Fitting a nanobody to the strand and helices of a GGDEF domain

An exposed β-strand beside a helix poses two chemical problems at once. The strand offers backbone groups that need precisely aligned hydrogen-bond partners, while the helix mixes greasy side chains with charged ones that are costly to pull out of water. A nanobody faced such a site on a GGDEF domain-containing protein from Gammaproteobacteria.

The target sequence: LFQFLERLLAEKAGKSPVAVLMLDLDRFKPINDQHGHPAGDAVLYAIAERLSACVSQDDTVARMGGDEFPLLLPSQGDREIALKRAIQVAELILGRLARPFPLEGREFFVTASIGVALS

The starting nanobody: QVQLVESGGGLVQPGGSLRLSCAASGSIGSVLSRGWYRQAPGKQRELVAHITSDGSTNYADSVKGRFTISRDNAKNTVYLQMNSLKPEDTAVYYCNEITLTPLDDSGSFYYIKASWGQGTQVTVSS

All structures and binding effects here came from computation, with nothing measured. Residues are numbered sequentially along each chain, not by an antibody scheme, and every change was made to the binder.

At the start, the binder's CDR3 loop lay along the strand, with S108, Y110 and I112 making backbone hydrogen bonds to target L118, V116 and I114. In CDR1, L32 and S33 met target I87 and E91 on the helix. Each design was built on, and compared with, the best so far, called the reference.

The first design combined S108Y and Y110Q. Besides pairing with the strand, S108 had hydrogen-bonded to target R79, and Y110 had rested against target L83. The pair was predicted to be very harmful. No reliable bound arrangement emerged, so contacts could not show which change mattered, though both replaced side chains that may have steadied the strand pairing.

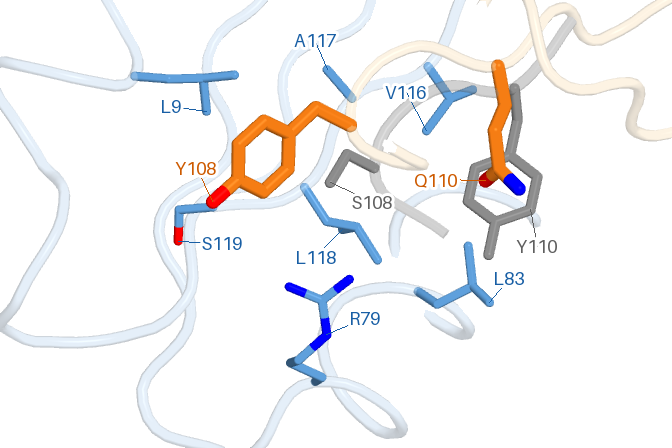
S108Y and Y110Q near target R79, L83, V116 and L118, with old side chains in gray, new ones in orange and target residues in blue. Throughout, dashed lines are the polar contacts of just the one model drawn; the text goes by what most predictions agree on, which may be fewer bonds.

Next came P102V and A114P in CDR3. Binder P102 had no lasting contact, while A114 touched target L94. This design was predicted to be helpful and became the reference. P114 kept that contact and added target A112, V102 stayed uninvolved, and binder Y111 switched its hydrogen bond from target S113 to D24. Proline may have filled space while stiffening the loop, but the changes were not tested apart.

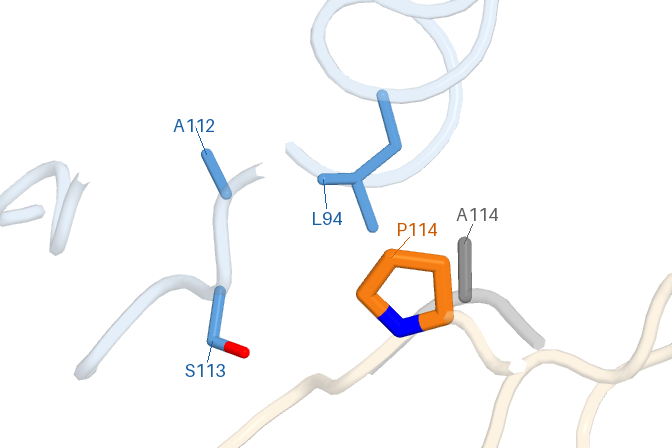
A114P beside target L94, A112 and S113.

S30R altered a CDR1 serine with no regular partner, and S108D replaced the serine bonded to target R79. Together they were predicted to be harmful. D108 formed a salt bridge with that arginine and kept its backbone bond, while R30 only grazed target I87. A charge near that greasy residue may have cost more than the bridge returned.

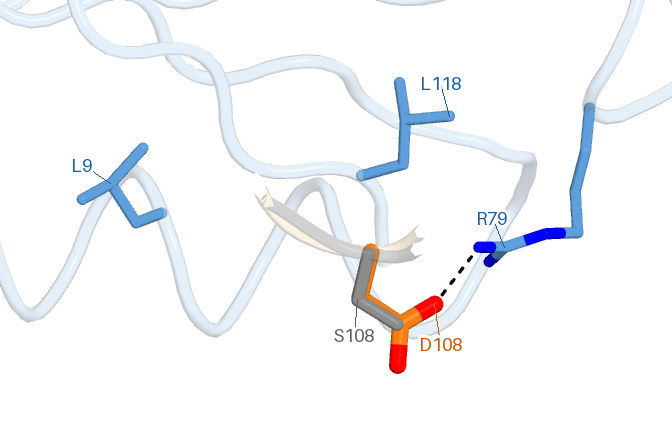
S108D with target L9, R79 and L118.

S108D, again facing target R79, was then paired with K113R, at a lysine that lay against target S113. The combination was predicted to be harmless, with no gain, and the reference stood. The salt bridge formed, and R113 packed as the lysine had. By comparison, S30R looked the likelier cause of the previous loss.

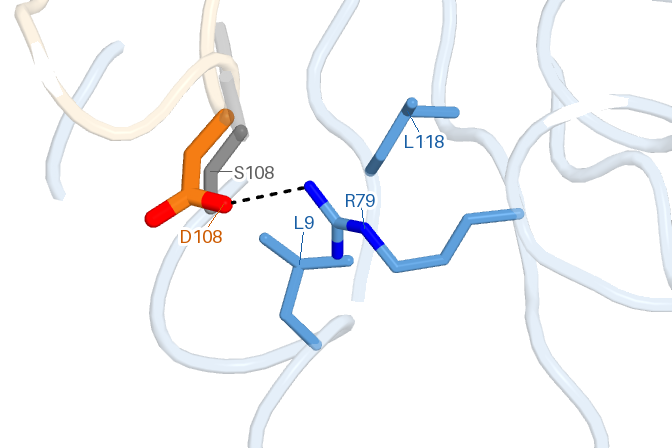
S108D and the neighboring target residues R79 and L118.

Another design joined S108D to S106D. Both serines had been near target R79, although S106 merely brushed it. These changes too were predicted to be harmless, and were not kept. D108 made its bridge, but D106 remained on the fringe, probably too loosely engaged for its charge to count.

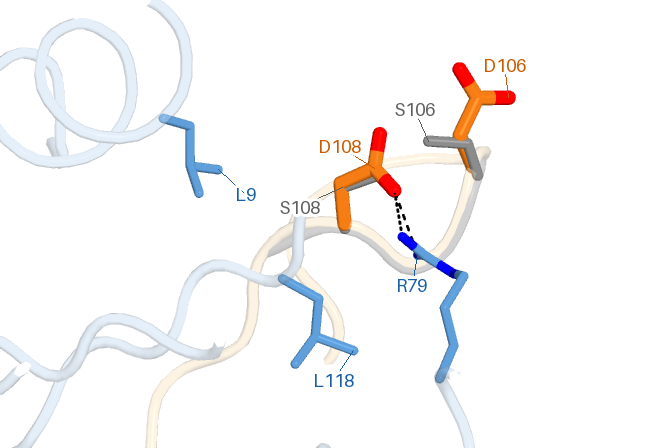
S108D and S106D near target L9, R79 and L118.

I112F was tried alongside S108D, the change opposite target R79. Binder I112 had nestled against target I87 and A90 while its backbone held the strand. The prediction was that this would be severely harmful, and it yielded no dependable complex. Since D108 had been tolerated, phenylalanine was the likely culprit, its flat ring perhaps mismatching a space suited to isoleucine.

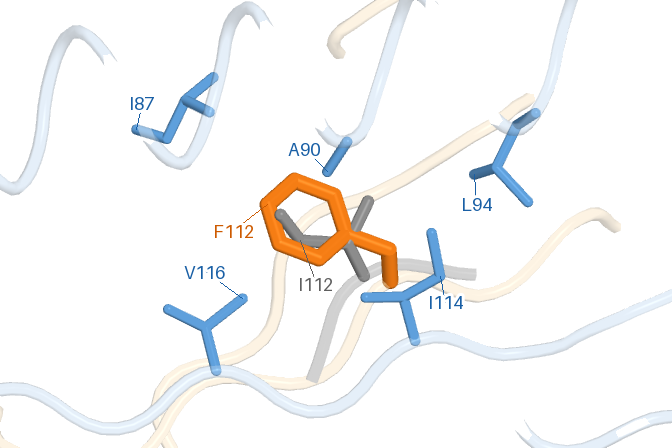
I112F among target I87, A90, L94, I114 and V116.

I98Y and L103T changed two aliphatic CDR3 residues, the former touching target E91 and L94, the latter target F2. They were predicted to be harmful. Y98 retained only target L94, and T103 lost its hold. Binder L32 and I112 both left target I87, and Y111 lost its bond to target D24. New contacts appeared elsewhere, including binder L47 with target A98, suggesting that the nanobody had shifted into a poorer fit.

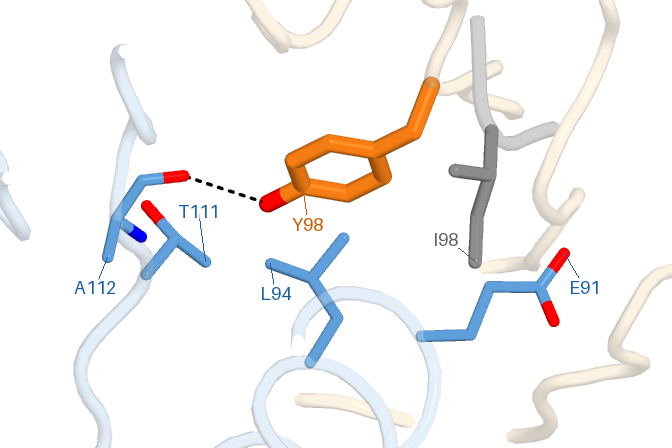
I98Y beside target E91, L94, T111 and A112.

Glutamines went in with S106Q and F109Q. S106 had skimmed target R79, while binder F109 had spread over target L5, E6, L9 and A117. The swap was predicted to be harmless, leaving the reference in place. Q106 stayed peripheral, and Q109 leaned on target F2 and hydrogen-bonded to target E6. That polar contact may have compensated for the missing ring.

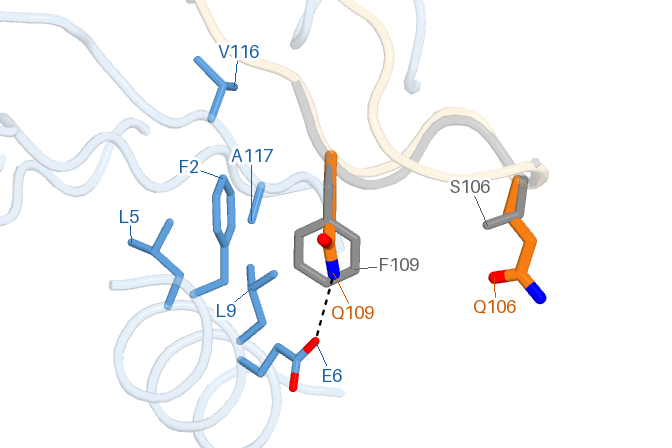
F109Q and S106Q with target F2, L5, E6, L9 and A117.

S106H changed the same serine near target R79, and P114L replaced the proline against target L94 and A112. A harmful effect was predicted. H106 hardly engaged, while L114 kept target L94 but lost A112. This supported the idea that proline's compact ring suited the spot better than a larger, more flexible side chain.

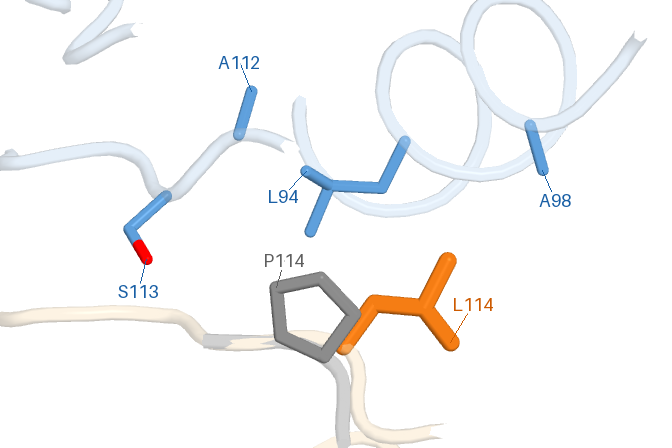
P114L near target L94, A98, A112 and S113.

L32D and I112F changed residues that shared target I87, with L32 also touching target E91 and I112 target A90. This design was predicted to be strongly harmful, and the binder could not be placed with confidence. Beyond the suspect phenylalanine, aspartate may have removed hydrophobic cover and repelled the target's glutamate.

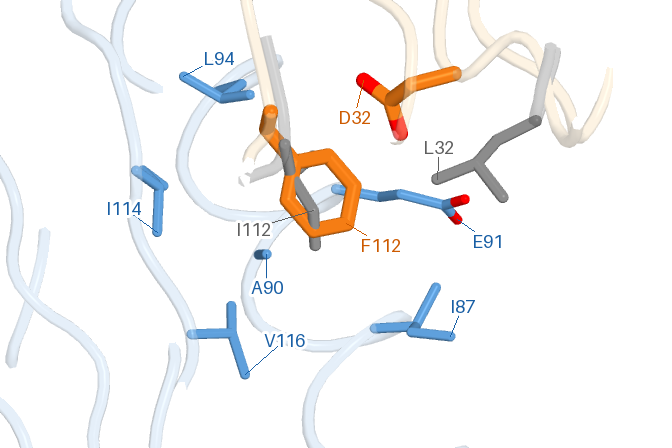
I112F and L32D with target I87, A90, E91 and L94.

At the same helix-facing positions, L32R and I112T offered a positive charge and a smaller side chain. They were likewise predicted to be very harmful, with no trustworthy structure to inspect. Threonine branches like isoleucine but is shorter and polar, so lost hydrophobic packing was plausible at either position.

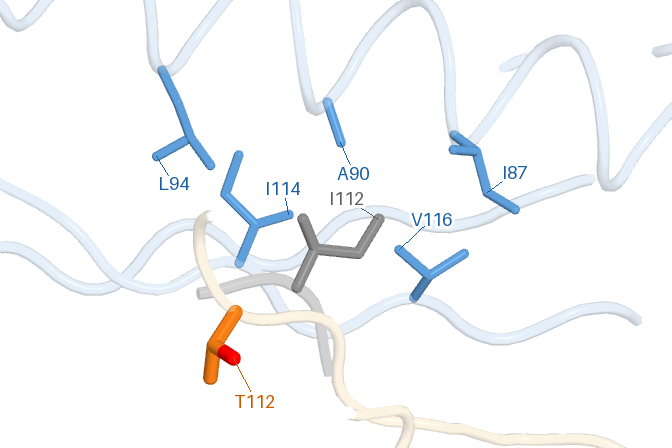
I112T among target I87, A90, L94, I114 and V116.

G107R and Y111F followed. G107 had lightly touched target R79 and L118, while Y111 had bonded to target D24 and covered target S113, I114 and G115. The pair was predicted to be harmful. R107 gained a salt bridge to target E6, but F111 lost both D24 and G115. The missing hydroxyl was a plausible cause, as was the loss of glycine's flexibility.

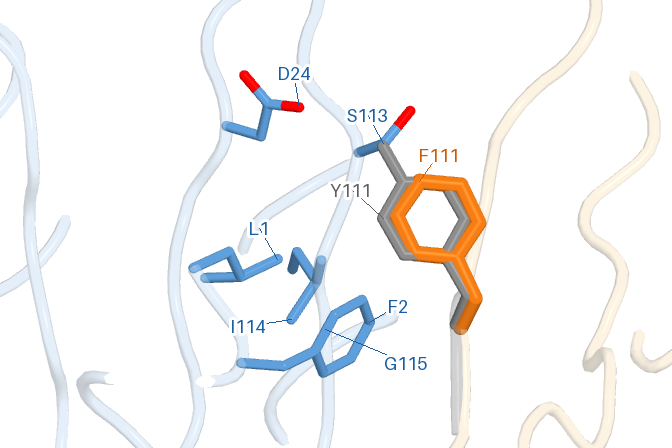
Y111F near target D24, S113, I114 and G115.

Y111L and I112Y effectively moved a tyrosine one place along the loop. Y111 had lain over the strand and reached target D24, while I112 faced target I87 and A90. The move was predicted to be highly harmful, and no convincing complex resulted. Neighboring side chains in a strand point to opposite sides, so each replacement may have met a surface it did not suit.

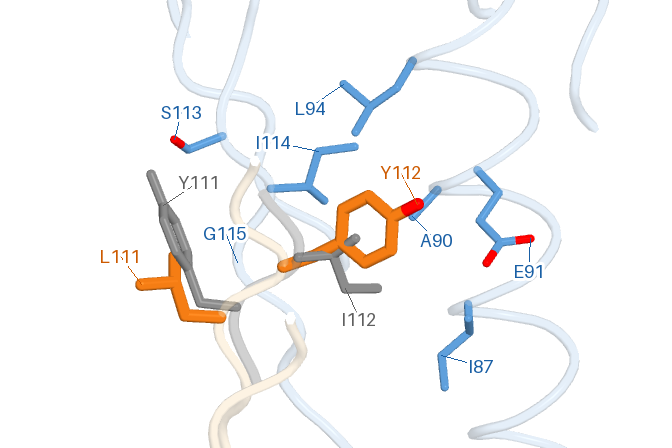
I112Y and Y111L with target I87, A90, S113, I114 and G115.

L100F and I112L exchanged one hydrophobic side chain for another at two CDR3 positions against target I87. This was predicted to be very harmful, and the binding arrangement was left uncertain. Even leucine's different branching may have spoiled the fit at 112, though the bulk of F100 could also have been responsible.

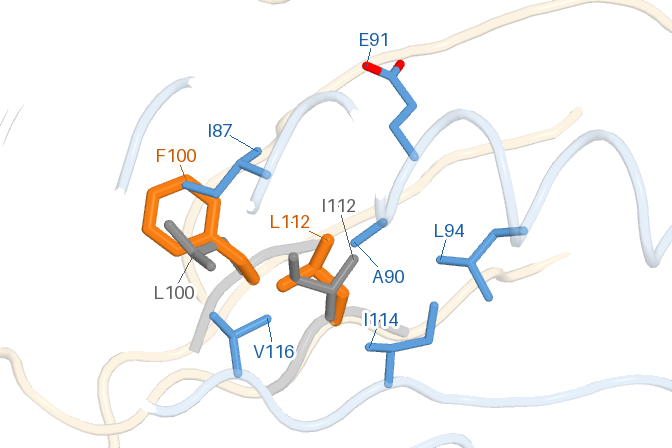
I112L and L100F beside target I87, A90, E91 and L94.

S106W and S108E enlarged the two serines beside target R79. They were predicted to be harmless and were not carried forward. W106 scarcely met the arginine, and E108 kept the backbone bond to target L118 without forming a salt bridge. Binder Y110 gained target V116 while L100 lost target I87. A side-chain bond to R79 thus seemed dispensable.

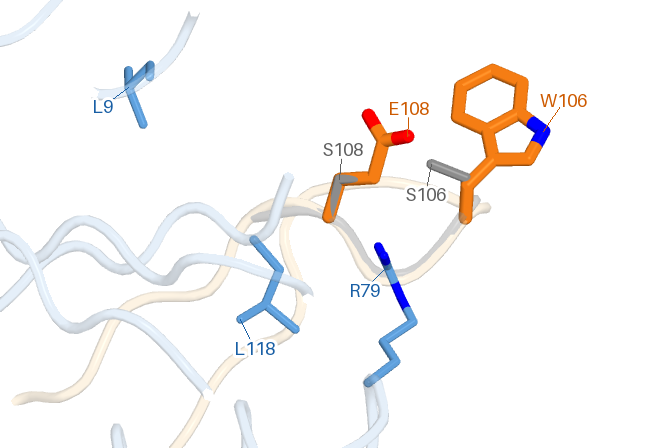
S108E and S106W near target L9, R79 and L118.

N58K, at a CDR2 residue with no lasting contact, was combined with S108D, at the serine bonded to target R79. Predicted to be helpful, this design became the reference. D108 made its salt bridge and framework Y37 met target A98, while K58 found no regular partner. Because D108 had brought no gain in other pairings, K58 may have contributed indirectly, but the contacts did not show how.

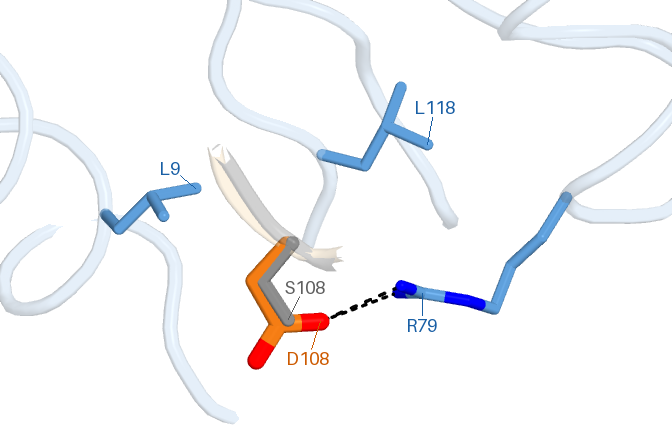
S108D opposite target R79 and L118.

R34M changed a CDR1 arginine with no consistent target partner, and K113R the lysine against target S113. The two were predicted to be helpful and were kept. M34 stayed uninvolved, R113 only grazed target S113, and binder Y111 settled against target G115. K113R had earlier been part of a neutral pair, hinting at an indirect role for methionine, though the contacts explained little.

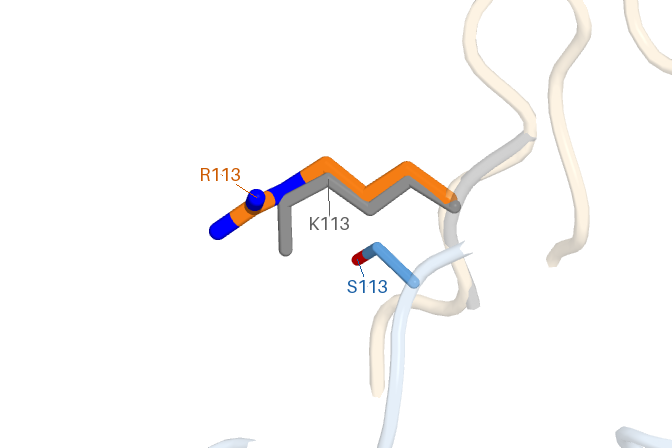
K113R beside target S113.

That design was the best overall, carrying R34M, N58K, P102V, S108D, K113R and A114P. It was predicted to be far better than the start, with moderate confidence in the modelled interface.

The final nanobody: QVQLVESGGGLVQPGGSLRLSCAASGSIGSVLSMGWYRQAPGKQRELVAHITSDGSTKYADSVKGRFTISRDNAKNTVYLQMNSLKPEDTAVYYCNEITLTVLDDSGDFYYIRPSWGQGTQVTVSS

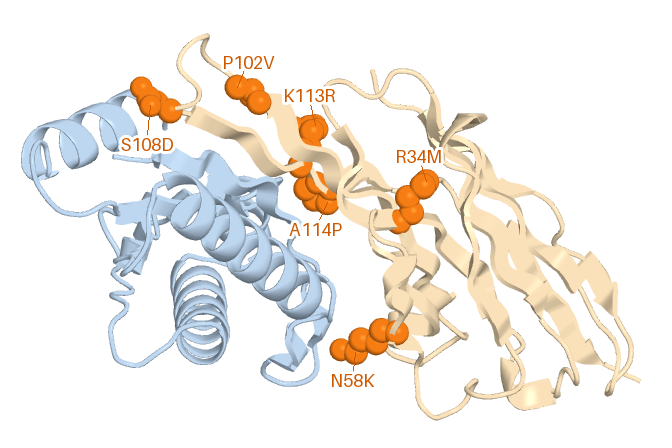
The whole final complex, with the target in pale blue, the binder in pale orange and side chains that differ from the start as orange spheres.

The predictions favored a CDR3 that paired with the target strand through the backbones of positions 108, 110 and 112. Isoleucine at 112, against target I87 and A90, looked especially important: every design replacing it fared far worse, although each carried a second change. They also favored tyrosine at 110 over target L83, tyrosine at 111 reaching target D24, proline at 114 against target L94 and A112, and aliphatic side chains at 32, 98, 100 and 103 to cover greasy helix residues.

Position 108 accepted serine or an acid near target R79, 106 seemed permissive, and 109 tolerated glutamine. M34 and K58 accompanied predicted gains without steady contacts of their own. The designs to avoid, by these predictions, were those that put charges at 30 or 32, added aromatic bulk at 98, 100, 108 or 112, or gave up the tyrosine at 110 or 111.